# Tuning a minibinder against glutathione S-transferase

The target is glutathione S-transferase from Mycobacteriales, or possibly one domain of it.

Target sequence: MSGVSRLTSGVLQGGEPPAGSGTDTGVMQSRDADAAELLHMCSIEDWARARALGEHRPTSLAESGFIHLSAPYQIHLPANRLYRGRCDLVVLSVALNLLDCPVRWEPGVPSDPESMLFPHLYGPLPIAAVNSVANFRPGPDGFFEPLAQTTY

Starting binder: SLAEELQKLFDEFVEEFGDELDDEEVRDHYEQFNYFVNNAGNMSDEDLEEIIKHAKKVIKKLKKRKRKR

A model of the two together, with the target as the first chain:
């Protein structure tokens, strides 16, 4: 029963591979889910505290005025800068339409690629806006990898 | 429109660098531009203007850095 849709659409490599498989894994029910995937990482302990309080207010909110978010392709950059080697992190998937405060795409820190933009949430993150939570673990060398997107 | 301008920049990027996706920097920027094009409808004009400004800088930088031929 498994993924009967073989990933090797080799038969259809002739140039119409997008014809079906990518859109029909049948999971994208949130139509607005063409909307960006927005992610936030924090410790398991901080997530538990946020759930108890109803909202997440990391120290960066007080210090910088916003919460750092990331798209999947870039999340490893702040993870490796801030949390290298940590095994107590979770990744929260954030629903943009359930946020109470604006998200702005702005440059990251100087060590990030100069033209790469990161989403910044200018206010607390309500737990109601969190669609899912997953463990976020580094590889054996302590480094985090980018998270997968549906690009290839 | 700003979304159309961004689409044009993405098309330019793919035309120029689409065969260099084994280069990590090229692939990272491809992923970012692809994300923005697909999500432009969810972004303010202010954010789109900033994104376009950065996309132009990236394309110029990469052209300067890498001449495939």
């Amino acid at each position: 029963m498994s993924g009967v849709s073989r990933l090797t659409s080799g038969v259809l490599q002739g140039g119409e591979p997008p014809a079906g498989s990518g859109t029909d894994t049948g999971v994208m029910q949130s139509r607005d889910a063409d909307a960006a995937e927005l992610l936030h990482m924090c410790s398991i302990e901080d997530w538990a505290r946020a759930r108890a309080l109803g909202e997440h207010r990391p120290t960066s909110l007080a210090e910088s005025g916003f919460i750092h978010l990331s798209a999947p392709y870039q999340i490893h950059l702040p993870a490796n800068r801030l949390y290298r080697g940590r095994c107590d992190l979770v990744v929260l998937s954030v629903a943009l339409n359930l946020l109470d405060c604006p998200v702005r795409w702005e440059p990251g820190v100087p060590s990030d690629p100069e033209s790469m933009l990161f989403p910044h949430l200018y206010g607390p993150l309500p737990i109601a806006a969190v669609n899912s939570v997953a463990n976020f673990r580094p590889g054996p060398d302590g480094f985090f990898e980018p998270l997968a997107q549906t690009t290839y | 429109s700003l979304a159309e301008e961004l689409q044009k920049l993405f098309d330019e990027f793919v035309e120029e660098f689409g065969d260099e996706l084994d280069d990590e920097e090229v692939r990272d920027h491809y992923e970012q531009f692809n994300y923005f094009v697909n999500n432009a409808g969810n972004m303010s004009d202010e954010d789109l203007e900033e994104i376009i400004k950065h996309a132009k800088k990236v394309i110029k930088k990469l052209k300067k850095r890498k001449r495939k031929r």

All structures and binding effects here are model predictions, so experiments might show something different.

## 1. Q32Y

True or false: Q32Y and the starting design, our first baseline, are predicted to bind about equally?

Prediction: False; the variant binds worse.

In binder helix 2, Q32 rests against target Y73 and M116 and hydrogen-bonds to the target backbone at S115 and L117. With tyrosine, the binder has no reliable placement. The bulky ring probably cannot reproduce the bonds of glutamine's slim amide. Q32 stays.

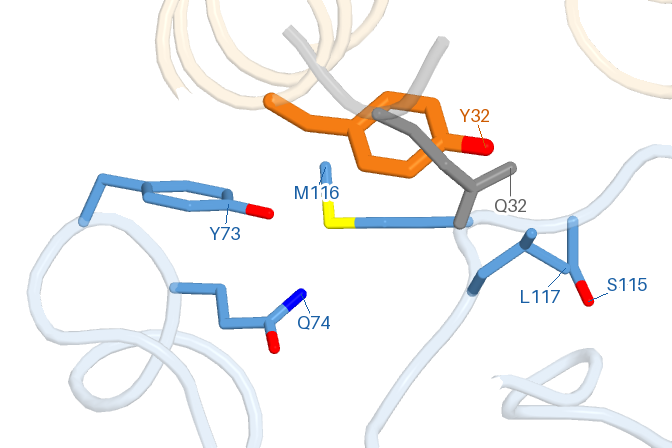
Q32Y beside target Y73, S115, M116 and L117, with the old side chain gray, the new one orange and target residues blue. In every panel, a dashed line is a polar contact in that particular model; only those that persist from model to model count as bonds in the text.

## 2. E31F+F36T

Is E31F+F36T expected to be a stronger binder?

Prediction: No, it's a weaker one.

Binder E31 lies against target Y73 and hydrogen-bonds to target Q149, while F36, also in helix 2, covers target W105 and L117. The variant's pose is uncertain. Losing either the polar bond or the aromatic cover could be responsible, and neither change is kept.

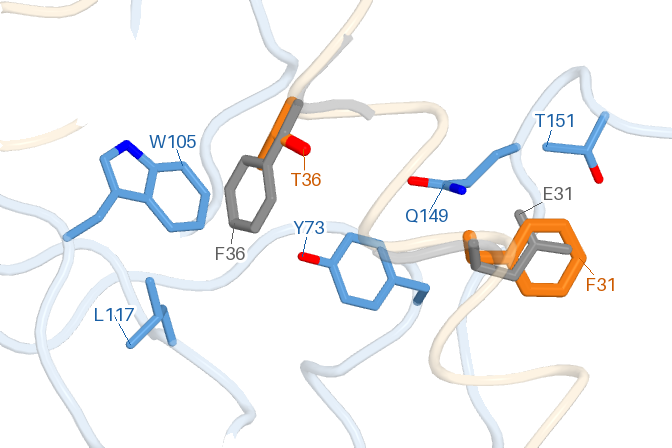
E31F+F36T with target Y73, W105, L117 and Q149.

## 3. L21I+Y35D

Does L21I+Y35D leave the modelled target bound more firmly than the baseline does?

Prediction: No, far less firmly.

Binder loop residue L21 has no stable target contact. Y35, in helix 2, nestles among target A36, A71, Y73 and W105 and hydrogen-bonds to the backbone of target E37. The variant cannot be placed confidently and is dropped. A small, charged aspartate in that largely nonpolar pocket is the likelier cause, though it isn't tested alone.

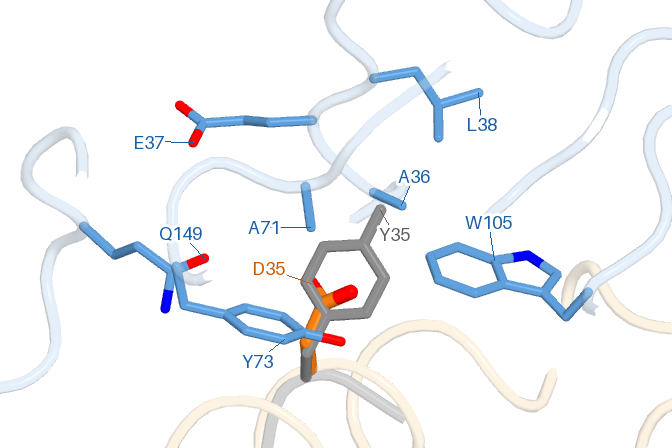
Y35D among target A36, E37, A71, Y73 and W105.

## 4. M43L

What would you expect M43L to do to binding strength, if anything?

Prediction: Probably strengthen it, by a lot.

M43, in the binder loop between helices 2 and 3, leans on target W105, which leucine only grazes. Elsewhere, binder D28 meets target M116, Q32 meets target L117, and H54 hydrogen-bonds to the backbone of target P113, while Q32 loses its bond to target S115.

The local contact doesn't explain the gain; leucine may let neighboring helices settle better. M43L becomes the baseline.

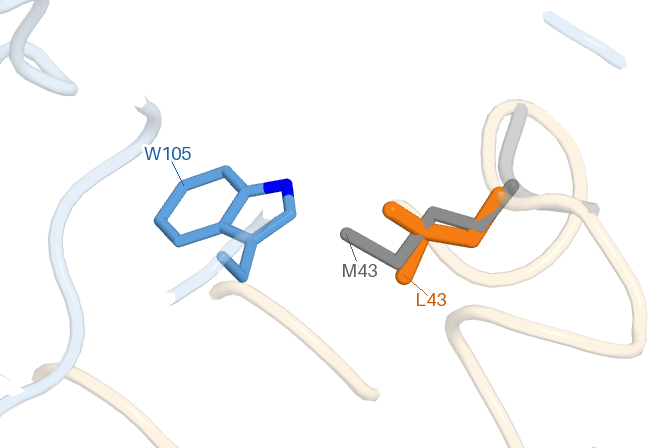
M43L beside target W105.

## 5. L43M+K61I

If we swap in L43M+K61I, does the binder's predicted hold change?

Prediction: Yes, it loses much of its hold.

Methionine returns to target W105, and isoleucine in helix 3 touches target E114 as lysine did, but without a complementary charge. The binder shifts, and its V58 leaves target E114. Undoing the helpful M43L plausibly hurts, though K61I may contribute. The baseline stands.

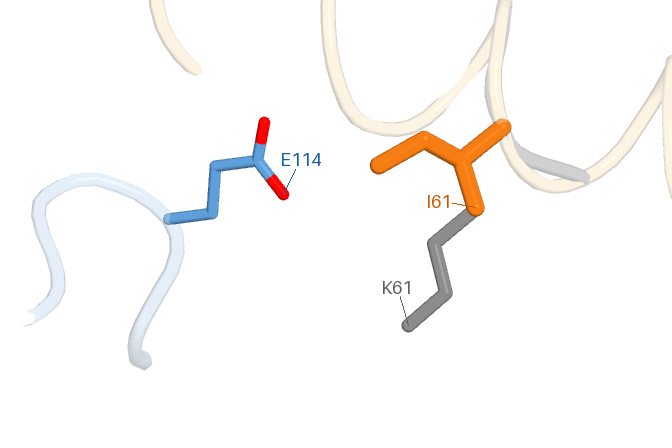
K61I beside target E114.

## 6. N42Y

True or false: N42Y and the baseline have about the same predicted binding?

Prediction: False; the variant binds worse.

Binder loop residue N42 touches target A36. Tyrosine also reaches target A35 and L96 and hydrogen-bonds to the backbone of target D34, while binder L43 and D47 settle against target W105. However, Q32 loses its packing with target L117, and H54 lets go of target P113 and E114. Gains around the loop seem to cost the other side of the interface, so N42 stays.

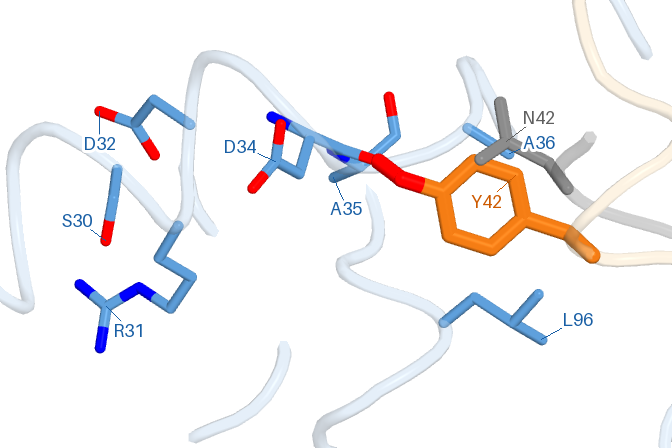
N42Y with target D34, A35, A36 and L96.

## 7. A3I+F36Y+E46I+H54F

Is A3I+F36Y+E46I+H54F predicted to be a stronger binder?

Prediction: No, it's much weaker.

Binder positions 3 and 46 make no lasting target contact before or after. Y36 keeps target W105 but loses L117. In helix 3, F54 touches only target M116, giving up histidine's backbone bonds to target P113 and S115 and its contact with E114 and L117.

The pose moves: binder L43 and D47 engage target W105, while Q32 loses target M116 and its bond to L117. Lost backbone bonds are a plausible cause, but no change is isolated. All are discarded.

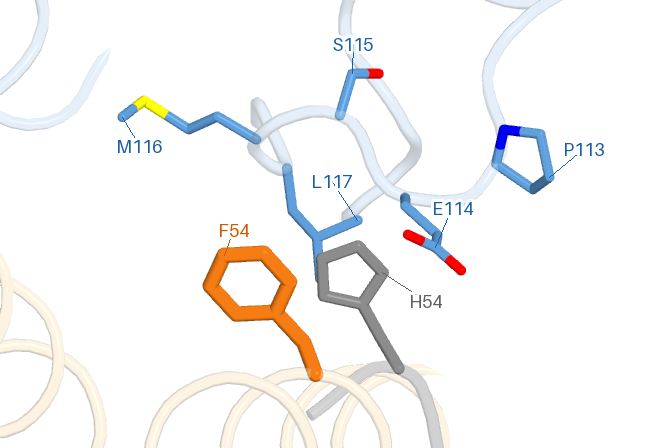
H54F beside the target stretch from P113 to L117.

## 8. F36R+N38Y

Would you expect F36R+N38Y to leave the target bound more firmly?

Prediction: No, far less firmly.

Binder N38 has no regular partner on the target, whereas F36 sits on target W105 and L117. No dependable pose emerges for the variant. Arginine's charge probably suits that hydrophobic patch poorly, although N38Y could also matter. Neither change carries forward.

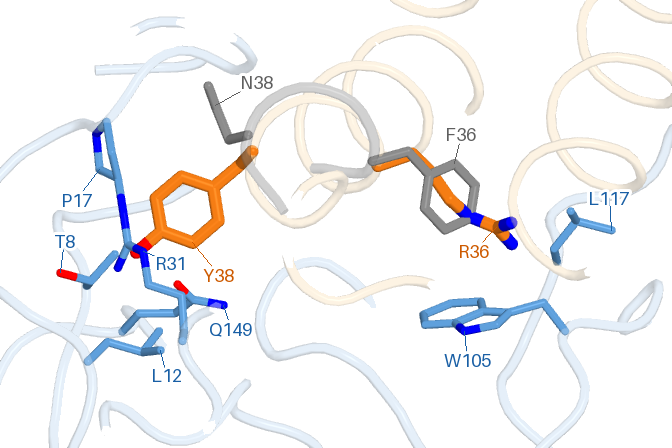
F36R+N38Y with target residues including R31, W105, L117 and Q149.

## 9. Q32F+N34M

What should Q32F+N34M do to computed binding strength?

Prediction: Probably weaken it sharply.

Binder Q32 fits against target Y73, M116 and L117 and bonds to the L117 backbone, while N34 has no persistent contact. The variant's placement is unreliable, and it is set aside. Phenylalanine's side chain cannot make that bond, and together with Q32Y this suggests that rings fit poorly here, though N34M's share is unknown.

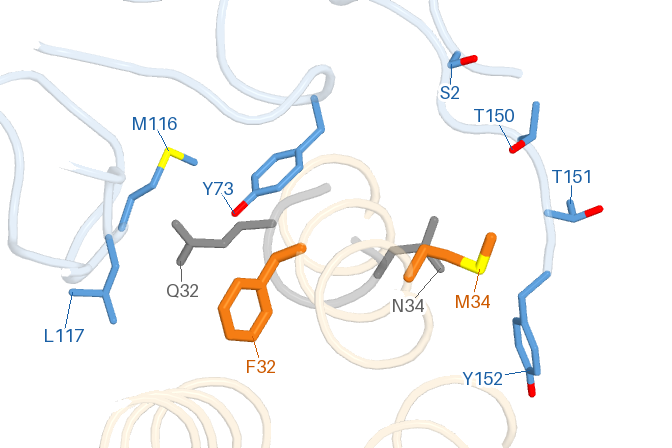
Q32F+N34M with target residues including Y73, M116 and L117.

## 10. H29S+N34R

With H29S+N34R swapped in, does the modelled binder hold on any differently?

Prediction: Yes, it holds on better.

In helix 2, H29's hydrogen bond to the backbone of target E114 gives way to serine's faint contact with target S115, and R34 just brushes target Q149. The binder shifts. Its Q32 and H54 gain interactions with target S115, and Y35 reaches target Q149, while Q32 loses packing with target L117 and H54 loses target P113 and E114.

The new side chains touch so little that the benefit may come from repositioning. Both join the baseline.

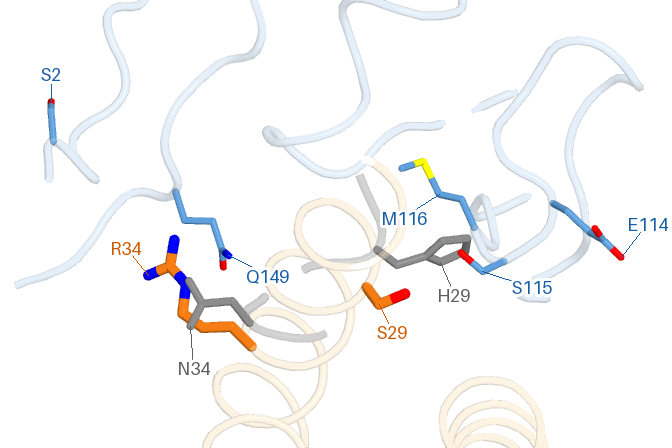
H29S+N34R with target E114, S115, M116 and Q149.

## 11. D28L

True or false: D28L is predicted to bind about as well as the baseline?

Prediction: False; the variant binds better.

Both side chains reach from binder helix 2 to target M116, but nonpolar leucine is probably a better neighbor for methionine than charged aspartate is. Binder S29 also gains a hydrogen bond to target S115, while N42 eases off target A36. D28L is kept.

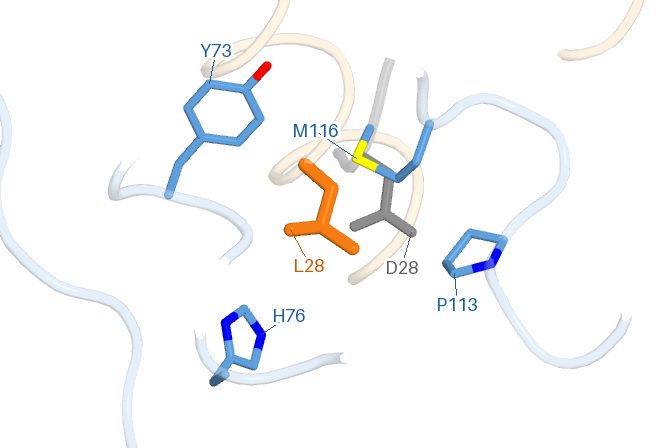
D28L with target Y73, H76, P113 and M116.

## 12. Y35T

Is Y35T computed to be a stronger binder?

Prediction: No, it's weaker.

Binder Y35 now touches target A36, E37, A71, P72, Y73, W105 and Q149, and bonds to the E37 backbone. Threonine retains only target Y73. It appears too short to fill the pocket, so tyrosine stays.

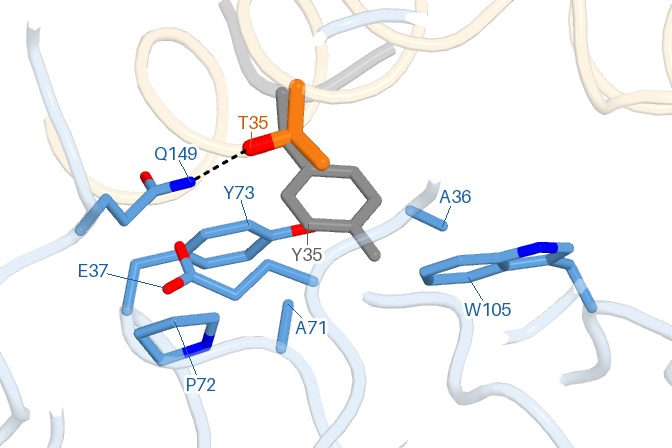
Y35T among target A36, E37, A71, P72, Y73, W105 and Q149.

## 13. R34Q+F36I

Is R34Q+F36I predicted to grip the target more firmly than the baseline?

Prediction: No, less firmly.

Binder position 34 skims target Q149 either way. I36 keeps target W105 but misses L117, and Y35 loses target Q149. Isoleucine may lack the reach to span the patch that phenylalanine covers, though the paired changes leave this unproven. Both are dropped.

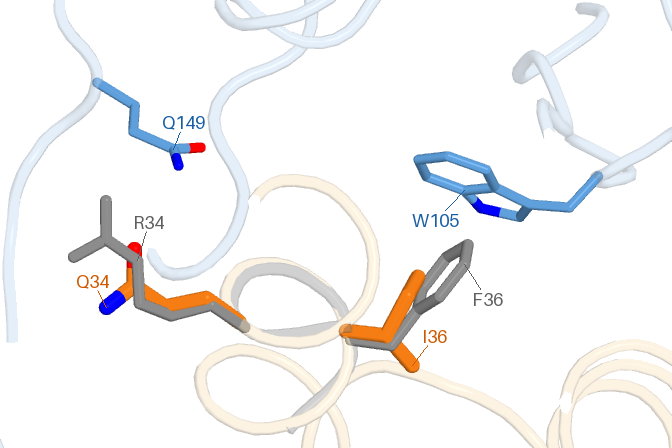
R34Q+F36I with target W105 and Q149.

## 14. Y30F

What effect, if any, would you expect Y30F to have on binding?

Prediction: Probably none.

Although it lies in binder helix 2, position 30 makes no sustained target contact with either ring. The missing hydroxyl apparently has no job at the interface. The baseline keeps Y30.

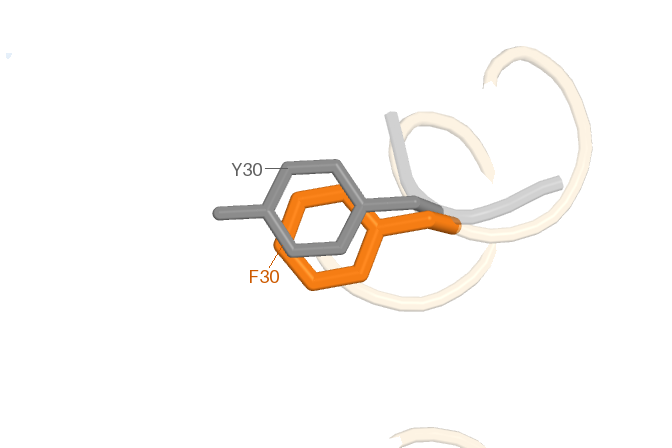
Y30F, with no target residue close enough to be drawn.

## 15. Y35R+F36I

If we swap in Y35R+F36I, is the predicted hold any different?

Prediction: Yes, it is far weaker.

The binder loses both the ring in the pocket by target A71 and Y73 and the ring spanning target W105 and L117. No trustworthy pose remains. The loss exceeds that of R34Q+F36I, hinting that arginine is a poor substitute at 35. The baseline is unchanged.

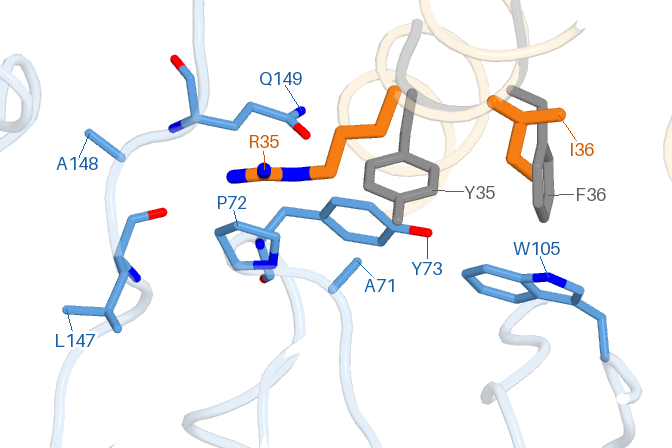
Y35R+F36I with target A71, P72, Y73, W105 and Q149.

## 16. Y35W

True or false: Y35W and the baseline are expected to bind about equally?

Prediction: True, about equally.

Tryptophan keeps target A36, A71, Y73 and W105 and adds L38, but gives up P72, Q149 and E37, including the backbone bond. Binder N42 regains target A36. A large aromatic side chain thus seems able to serve here without that hydrogen bond. With no clear gain, Y35 stays.

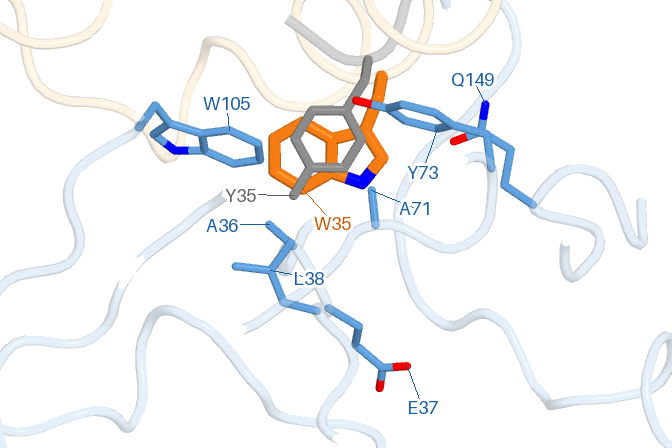
Y35W among target A36, E37, L38, A71, Y73 and W105.

## 17. N42V

Is N42V a stronger binder as modelled?

Prediction: No, it binds about as well.

Binder N42 now only grazes target A35, A36 and L96, and valine makes no consistent contact. There appears to be little to lose at this loop position. The change isn't adopted here.

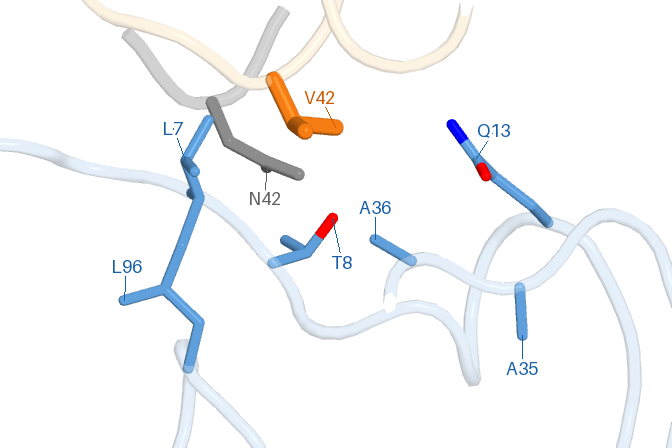
N42V with target residues including A35, A36 and L96.

## 18. S29R+N42V+D47N+K61R

Does S29R+N42V+D47N+K61R leave the modelled target bound more firmly?

Prediction: Yes, more firmly.

Binder R29 trades serine's bond to target S115 for one to the E114 backbone and lies along target M116. V42 meets target L96. In helix 3, where D47 hardly reached target V103, N47 rests against target R104 and W105 and bonds to the W105 backbone. R61 preserves lysine's salt bridge with target E114.

Binder Q32 and H54 exchange their bonds to target S115 for contacts with target L117, P113 and E114, and Y35 leaves target Q149. Since N42V alone made little difference, R29 and N47 are plausible contributors, but neither is isolated. All four changes enter the baseline.

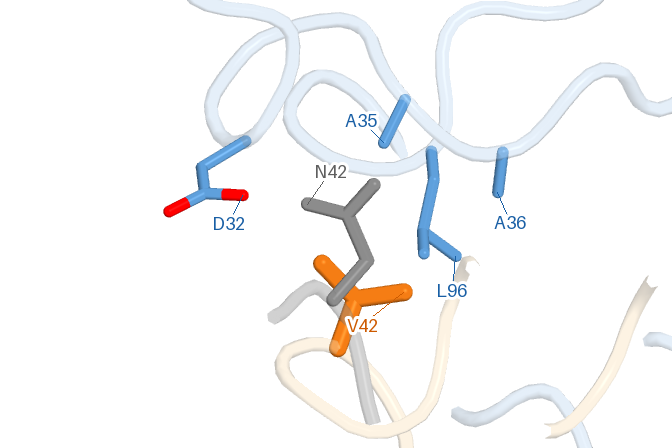
N42V with target D32, A35, A36 and L96.

## 19. N47Y+I51Y

Does swapping in N47Y+I51Y alter the binder's predicted hold?

Prediction: Yes, it loosens greatly.

Binder N47 and I51, both in helix 3, touch target W105. Y47 still does, but moves its backbone bond to target V103 and leaves R104. Y51 loses target W105 and scarcely reaches L117. Binder Q32 loses packing with target M116 and L117, and F36 with L117. The larger rings may crowd the interface and pry it open. Neither is kept.

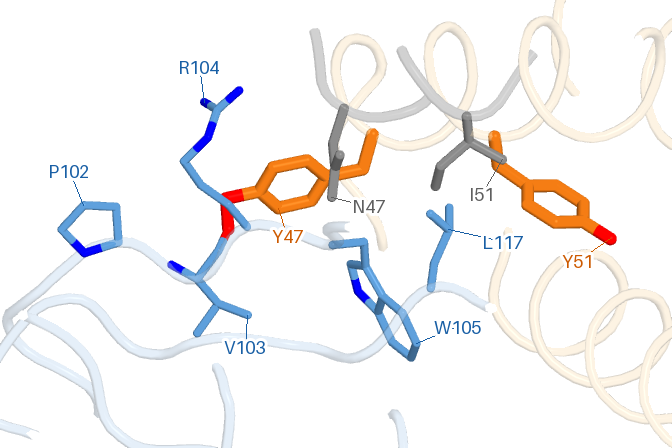
N47Y+I51Y with target V103, R104, W105 and L117.

## What the predictions favor

The best design is variant 18, predicted to bind far better than the start and with a confidently modelled interface. It carries D28L+H29R+N34R+N42V+M43L+D47N+K61R.

Final binder: SLAEELQKLFDEFVEEFGDELDDEEVRLRYEQFRYFVNNAGVLSDENLEEIIKHAKKVIKRLKKRKRKR

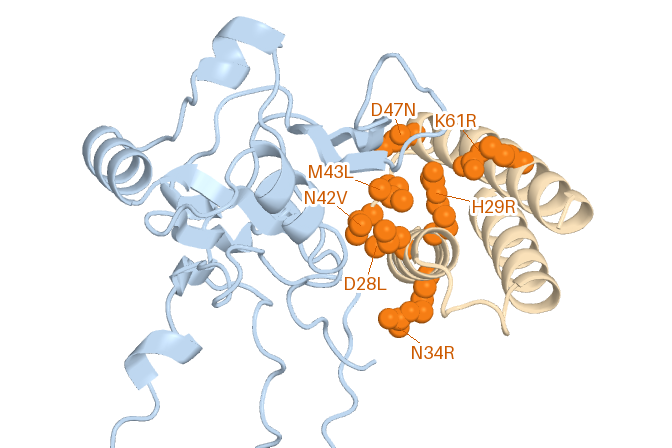
The final complex, with the target pale blue, the binder pale orange and side chains that differ from the start as orange spheres.

The predictions favor an aromatic core on binder helix 2. Position 35 wants tyrosine or tryptophan in the pocket formed by target A36, A71, Y73 and W105. Phenylalanine at 36 spans target W105 and L117; every replacement fares worse, though always alongside other changes. Leucine is favored at 28, against target M116, and at loop position 43, where direct contacts don't explain its large benefit.

Around that core, the favored design uses polar side chains to bond to the target's backbone: binder R29 to target E114, Q32 to L117, N39 to A36, N47 to W105 and H54 to P113. Binder E31 bonds to target Q149, and binder E46 and R61 form salt bridges with target R104 and E114, respectively. Of these polar positions, only 32 is tested alone.

The predictions argue against small or charged residues at binder positions 35 and 36, aromatic rings at 32, and tyrosine at 42 or at 47 and 51 together. Added bulk can win local contacts while loosening those along target P113 to L117, so the favored side chains fit their own site and leave that stretch engaged.